Q: What is the target?

A: It is an ESAT-6-like protein from Kutzneria, or possibly one domain of it.

Q: Here are the sequences.

Target: MASNTKLTPDEVRSIAQKHNALADEVTSDQSRLRSTISQLTSVNKGQMMTKLIAVHQDWDKAMSDVVSNLHTMANTLSSAASDLQSHDESNASSVSL

Starting minibinder: GDEEVSEELLLKKVKFLLRRNFKAGKAFFKFAKKFYREGDPVAKQQFKQGHRIAKEFADLLEDDDEEFEELLEEAEELLEEEEEQ

Predicted complex (target, then binder):
Amino acid sequence: MASNTKLTPDEVRSIAQKHNALADEVTSDQSRLRSTISQLTSVNKGQMMTKLIAVHQDWDKAMSDVVSNLHTMANTLSSAASDLQSHDESNASSVSL
Amino acid sequence: GDEEVSEELLLKKVKFLLRRNFKAGKAFFKFAKKFYREGDPVAKQQFKQGHRIAKEFADLLEDDDEEFEELLEEAEELLEEEEEQ
């Protein structure tokens, strides 16, 4: 069986982990940006800061949606890995009957 | 001495964090494109929205970082390729 082009359950889980790691990175950067924006707008009350707050809120929501999708993709990949492993185990179990 | 963080330093930090955050978001789109050949429609829409907002954000900040401008242009080219399909 040529397996060079196929992904094992563990390789699929590794890819899922990369998706979650990226989600964590985005979340961390969101938190740091949010904190920095708060500091900036507390020392500057000009009209430009009002626009900055609004644009940042749109950005923050967009990145939260990205984080949510990364988690969903990671969960889908983890489920696929479990399905692949269960399929192999089911074949072994049917033989042992 | 005065150790208060200046507005100028905070603005530079905002620009830096926006660039990092967008770069991570673009990596998301590349993941979706790489592992889902035609791309997840949700991922495409999310990246398109993020790209538009990032440009608006960068314009507001007067961000002229060359590396970030290249990232924004690369993202635009990726989105154009998807729309031509």

Where do they meet?

A: Two binder helices lie along a mostly helical target surface. It offers nonpolar side chains such as L33, L40, L52 and W59, along with polar ones such as D29 and N69. All structures and outcomes here reflect how a prediction model sees the interface, and none is a laboratory measurement.

Q: Each swap is in the binder, and its partners are target residues. The first trial makes K13H, F31I, Y36Q and A54I. K13 touches T36, F31 meets H19 and L22, Y36 in the loop rests on M73, and A54 on W59. What happens?

A: The swaps are predicted to destabilize the complex severely, leaving no reliable binding position. Losing the aromatic rings or crowding W59 could contribute, but the causes cannot be separated.

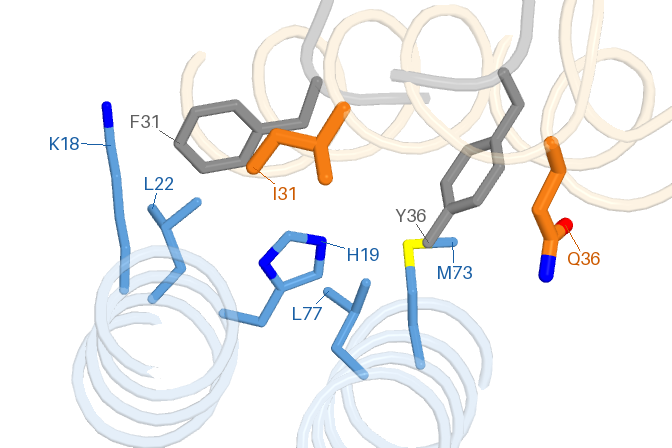
F31I and Y36Q near target H19, L22 and M73, with old side chains gray, new ones orange and target residues blue. Each close-up shows one of several predicted models, with close polar atoms joined by dashes; the text goes by what most predictions agree on, which may be fewer bonds.

Q: Back on the starting design, what about V14I and L18F in the first helix? V14 sits against L33, T36 and I37, and L18 against W59.

A: Predicted binding is improved, making this the best design so far. I14 also reaches L40, while F18 stays on W59 and binder A54 eases off it. Isoleucine probably fills more of the nonpolar patch, and a ring may suit tryptophan's flat surface.

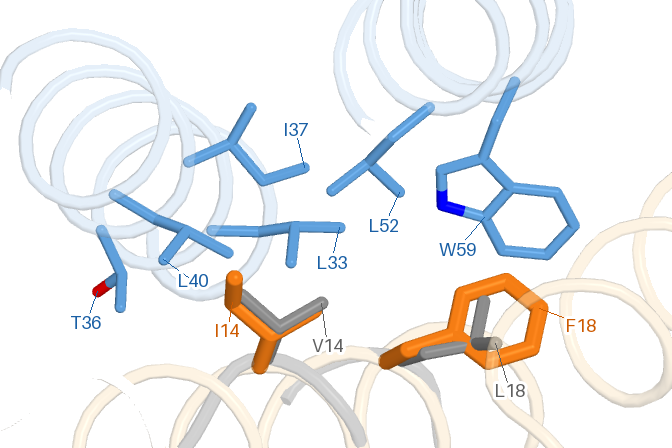
V14I and L18F with target L33, I37, L40 and W59.

Q: Next come L11F, I14V, Q46N and A54S. L11 and I14 both touch L40, Q46 hydrogen-bonds to N69 and the D65 backbone, and A54 grazes W59.

A: The predicted effect is strongly negative, so they are dropped. F11 adds M48 and M49, but V14 loses L40 and N46 makes neither hydrogen bond. S54 still grazes W59. The added packing may not make up for the losses.

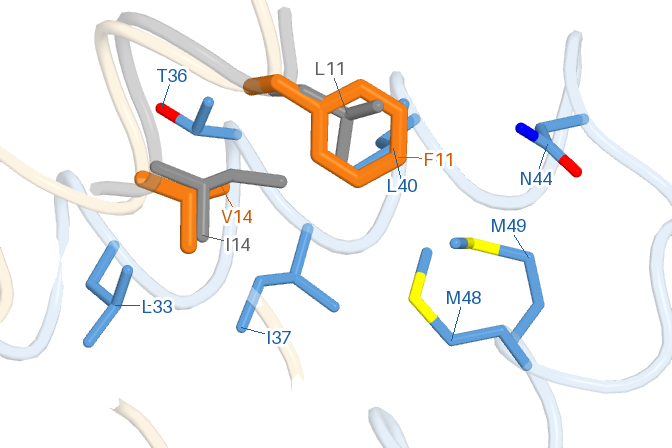
I14V and L11F with target I37, L40, M48 and M49.

Q: And N21Q, A27R and F57M? N21 hydrogen-bonds to W59 and the V26 backbone, A27 touches L22, and F57 in the second helix covers L52, V55, H56 and W59.

A: These are predicted to stabilize the complex and join the best design so far. The longer Q21 keeps its bond to W59 and switches to the D29 backbone. R27 adds a salt bridge to E25. M57 gives up W59, which binder A54 touches again. Any of these could supply the gain.

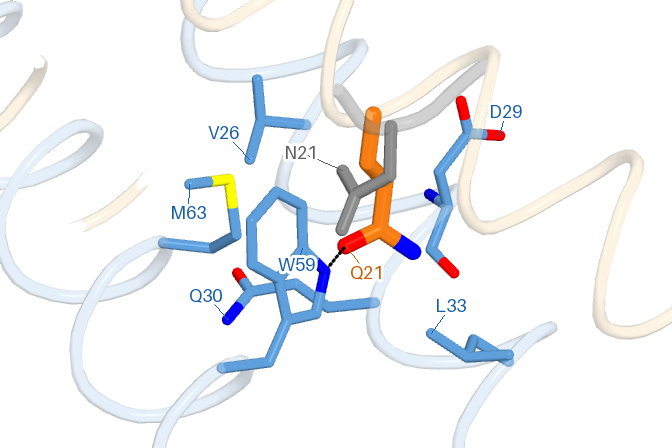
N21Q with target V26, D29, W59 and M63.

Q: What follows from L11M, Q46N, G50A and L60E? L11 rests on L40, Q46 bonds to D65 and N69, G50 skims W59, and L60 meets K51, L52 and V55.

A: The predicted effect is positive, and all four enter the best design so far. M11 only brushes L40, N46 this time keeps the N69 bond, and A50 lightly meets W59, A62 and M63. E60 loses V55 but stays by L52 and the positively charged K51. That charge pairing might help, as might alanine's preference for helices over glycine's.

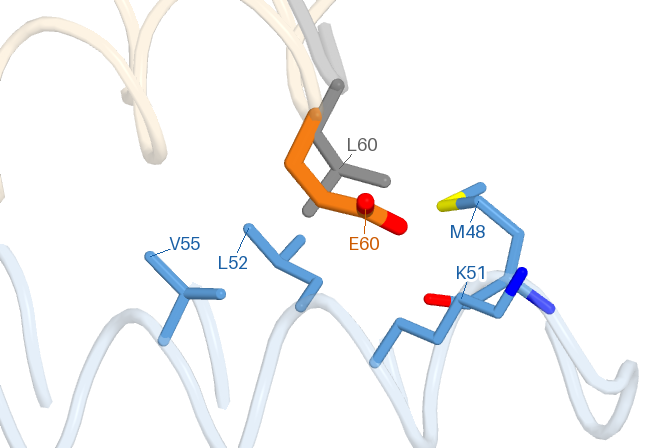
L60E with target M48, K51, L52 and V55.

Q: Now take F18M, V42A and A50T. F18 lies on W59, V42 grazes N69, and A50 is near W59, A62 and M63.

A: Predicted binding is sharply reduced, and none is kept. M18 still meets W59, A42 has no steady partner, and T50 presses on W59 and M63. Binder F28 and F35 lose contacts too. The missing ring or the larger residue at 50 may disturb the fit.

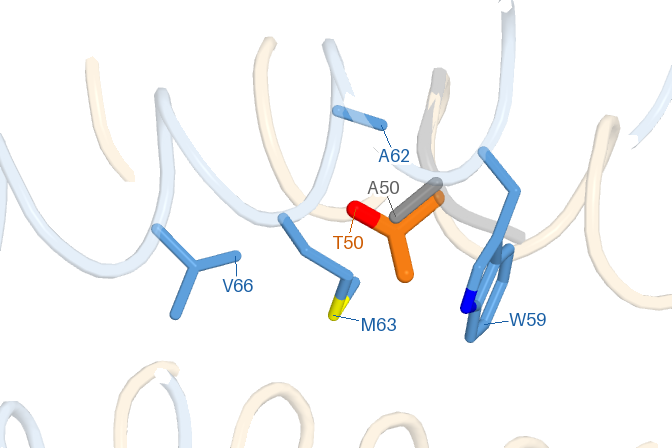
A50T with target W59, A62, M63 and V66.

Q: What about E38G in the loop and D59E in the second helix? Neither old residue steadily touches the target.

A: Predicted binding is essentially unchanged, and the best design so far stands. The new residues have no steady partners either, which probably explains it.

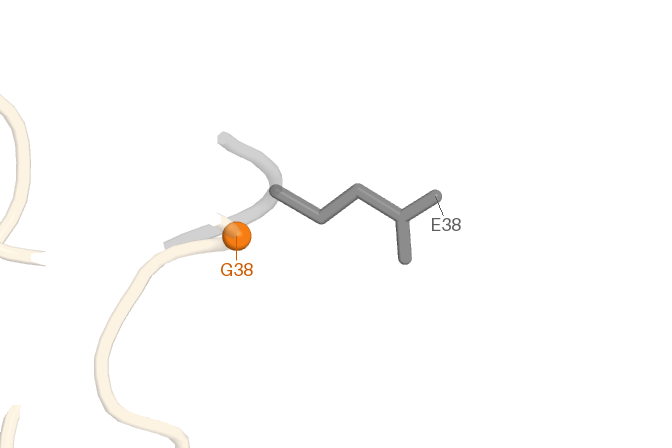
E38G, with no target residue close enough to draw.

Q: The next trial makes R20N, F31L and F35M. R20 forms a salt bridge with D29 near the like-charged R32, F31 touches H19 and L22, and F35 touches I15 and H19.

A: The predicted effect is neutral, so they are not adopted. N20 only skims D29, L31 keeps H19, and M35 meets I15 and L77. Losing the salt bridge may be offset by relieving repulsion from R32.

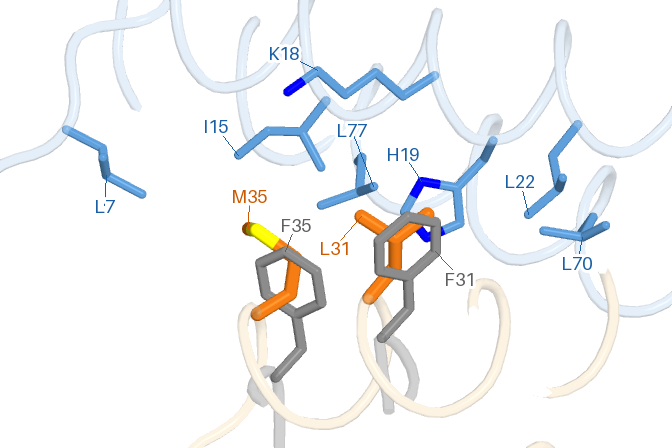
F31L and F35M with target I15, H19, L22 and L77.

Q: How about F18L and V42L, where F18 rests on W59 and V42 brushes N69?

A: The pair is predicted to destabilize the complex and is set aside. L18 still meets W59 and L42 now packs against N69, while binder Q21 loses Q30. This fits a preference for phenylalanine at 18, though V42L could share the blame.

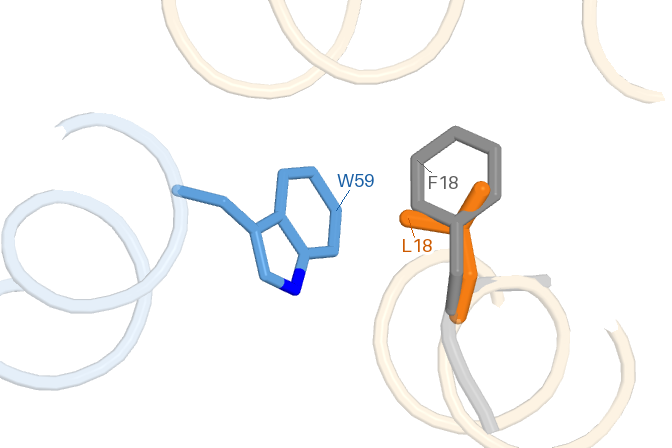
F18L beside target W59.

Q: Consider I14M, F28M, F31H and I53F. I14 touches L33, T36, I37 and L40, F28 spans V66, N69, L70 and M73, F31 meets H19 and L22, and I53 meets D58 and W59.

A: Predicted binding is about the same, and nothing carries forward. M14 adds L52, H31 loses L22, and M28 and F53 keep their partners. Similar nonpolar bulk seems acceptable at 14, 28 and 53.

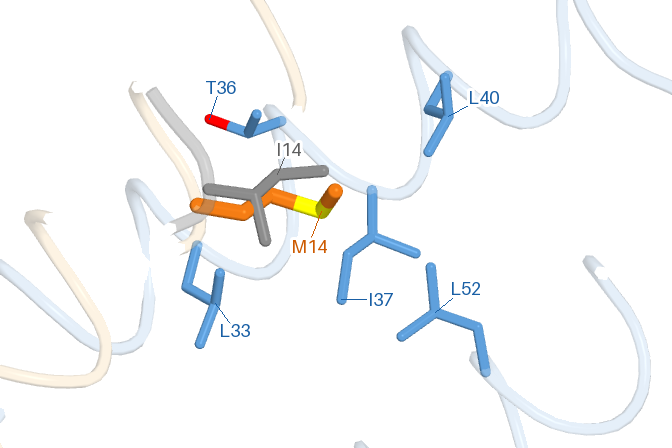
I14M with target L33, I37, L40 and L52.

Q: What of I14Y, L17M, F31H and F35M? I14 sits in the L33 to L40 patch, L17 touches D29, R32 and L33, and F31 and F35 share H19.

A: Predicted binding is reduced, so these are discarded. Y14 gains a hydrogen bond to H56, but M17 loses D29, H31 loses L22 and M35 loses H19. Binder Q21 shifts its backbone bond to V26. F31H and F35M each appeared in a neutral trial, so suspicion falls on tyrosine's bulk or on L17M.

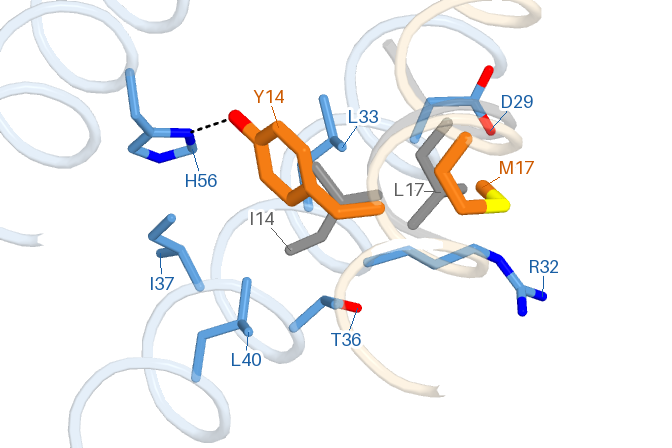
I14Y and L17M with target R32, L33, L40 and H56.

Q: F18 and F22 both lie against W59. What do F18M and F22Y do?

A: They are predicted to destabilize the complex greatly and are left behind. Both still touch W59, and M18 adds L33, so the contact partners do not explain the drop. Losing a ring at 18 or burying a hydroxyl at 22 may be costly.

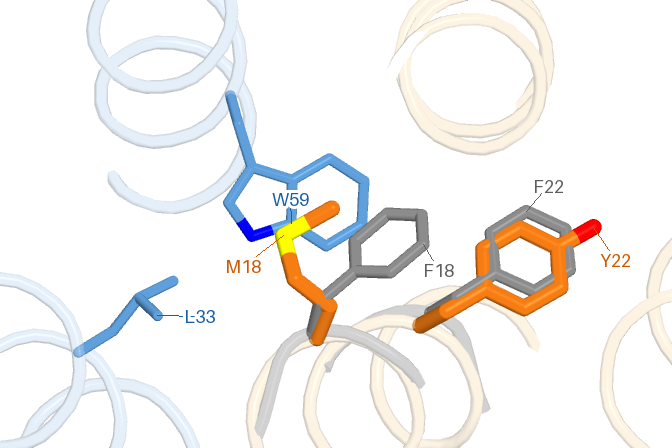
F18M and F22Y with target L33 and W59.

Q: And Q21Y with I53R? Q21 bonds to W59 and the D29 backbone, while I53 touches D58 and W59.

A: The predicted effect is heavily negative, and neither stays. Y21 trades those bonds for one to Q30. R53 keeps the same neighbors but forms no salt bridge with D58. A bulky ring or a charge may fit poorly beside W59.

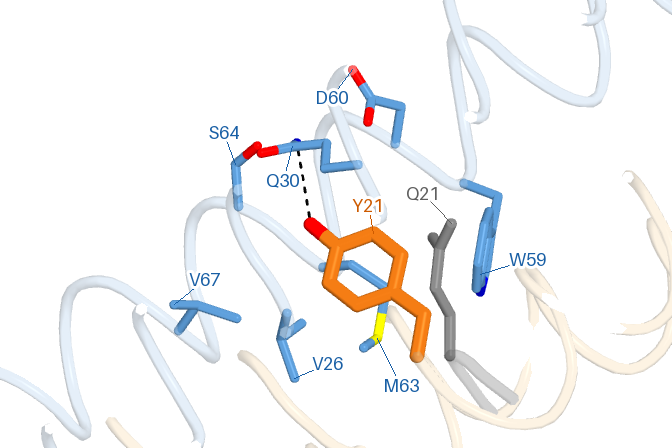
Q21Y with target V26, Q30, W59 and M63.

Q: Next are K13L, F22Y, A24F and E56D. K13 touches T36, F22 touches W59, A24 touches L22, and E56 sits near the like-charged D58.

A: Predicted binding is drastically reduced, with no dependable arrangement of the two chains, so the set is dropped. Phenylalanine may be too large for position 24, and F22Y again accompanies a large loss, but neither is isolated.

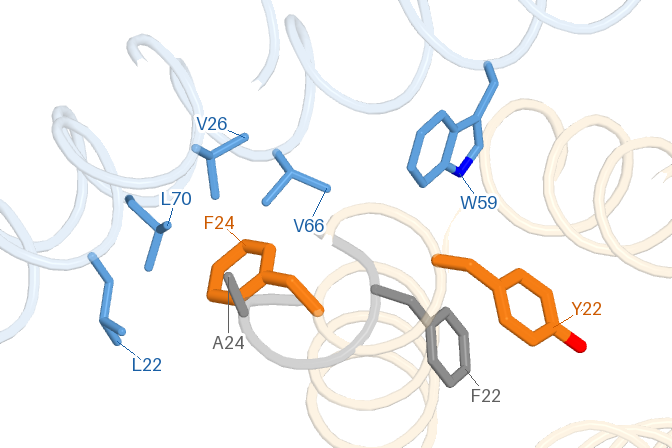
A24F and F22Y with target L22, V26 and W59.

Q: What about I14V, F28M and A50Y? I14 reaches L40, F28 spans V66 to M73, and A50 skims W59, A62 and M63.

A: The predicted effect is negative, and the best design so far remains. V14 loses L40, M28 loses N69, and Y50 leans on W59 and M63. Since F28M was tolerated earlier, shrinking 14 or enlarging 50 is the likelier cause.

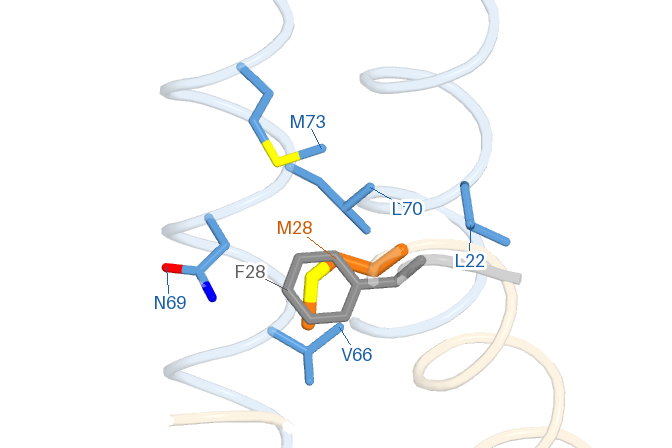
F28M with target V66, N69, L70 and M73.

Q: Take R20Q, Q21L, V42I and I53L. R20 pairs with D29, Q21 bonds to D29 and W59, V42 grazes N69, and I53 meets D58 and W59.

A: They are predicted to destabilize the complex badly and are not kept. No trustworthy binding position emerges. Removing the polar links to D29 together might matter, though there are no new contacts to judge by.

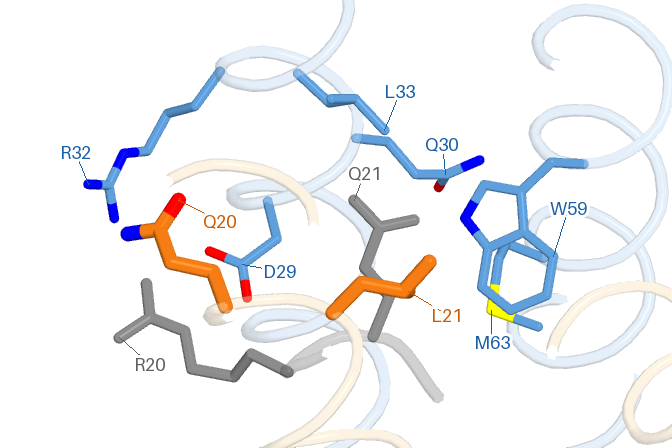
Q21L and R20Q, overlaid on the earlier design's pose, with target D29, R32 and W59.

Q: How do Q21M, R27V and E60I fare? Q21 bonds to D29 and W59, R27 touches L22, and E60 meets K51 and L52.

A: Predicted binding is roughly unchanged, so they are not taken up. M21 loses the hydrogen bonds but adds L33, V27 keeps L22, and I60 adds V55. Flexible packing can apparently replace the bonds at 21, and charges at 27 and 60 look optional.

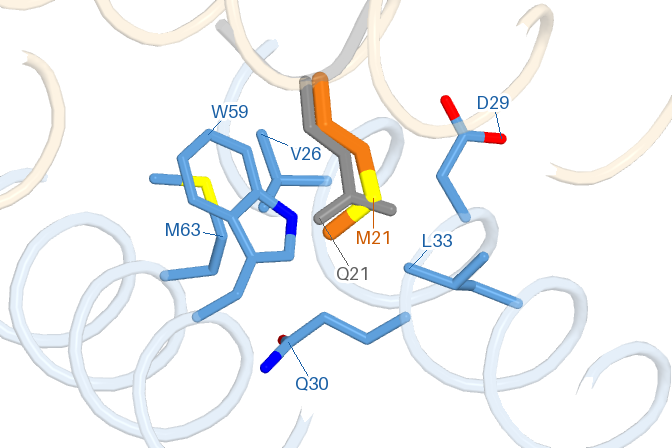
Q21M with target D29, L33, W59 and M63.

Q: What about E7I, M11I and F28N? E7 touches L40 and bonds to N44, M11 brushes L40, and F28 covers V66, N69, L70 and M73.

A: The predicted effect is negligible, and the best design so far holds. I7 trades N44 for V43, I11 rests on L40, and N28 loses M73 but hydrogen-bonds to N69. Gains and losses may cancel.

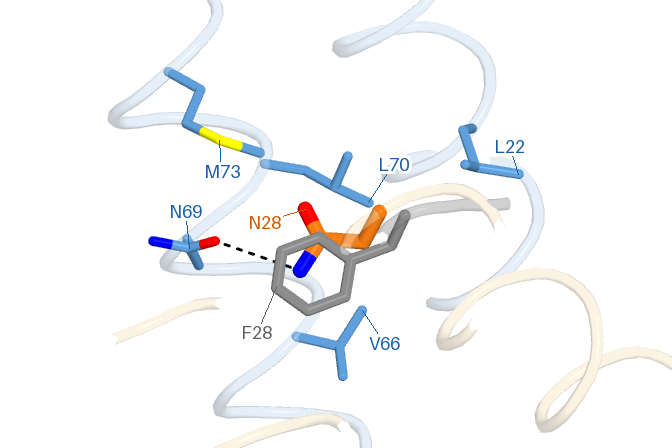
F28N with target V66, N69, L70 and M73.

Q: Which design is best overall?

A: The one from the fifth trial, carrying L11M, V14I, L18F, N21Q, A27R, Q46N, G50A, F57M and L60E. Its interface is modeled with confidence, and predicted binding is greatly improved over the start.

Final design: GDEEVSEELLMKKIKFLFRRQFKAGKRFFKFAKKFYREGDPVAKQNFKQAHRIAKEMADELEDDDEEFEELLEEAEELLEEEEEQ

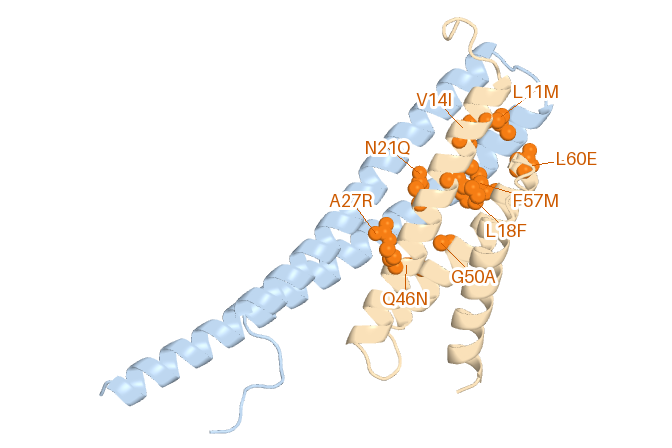
The final complex, with the target pale blue, the binder pale orange and side chains that differ from the start as orange spheres.

Q: What does this target want from a binder?

A: Swaps came in groups, so each preference is an inference. The predictions favor nonpolar packing around target W59, with phenylalanine at binder positions 18 and 22, a nonpolar residue at 53 and a small alanine at 50. Position 21 suits a long, unbranched side chain such as glutamine or methionine. At 14, isoleucine or methionine spans target L33 to L40. Binder M57 covers target L52, V55 and H56, while binder F28 and N46 engage the region around target N69. Binder positions 20, 27, 28, 31, 35 and 60 appear more forgiving.

The predictions lean against replacing binder F18, shrinking I14 or enlarging A50, against tyrosine at 14, 21 or 22, and against arginine at 53. They favor a close fit around target W59 over simply adding contacts.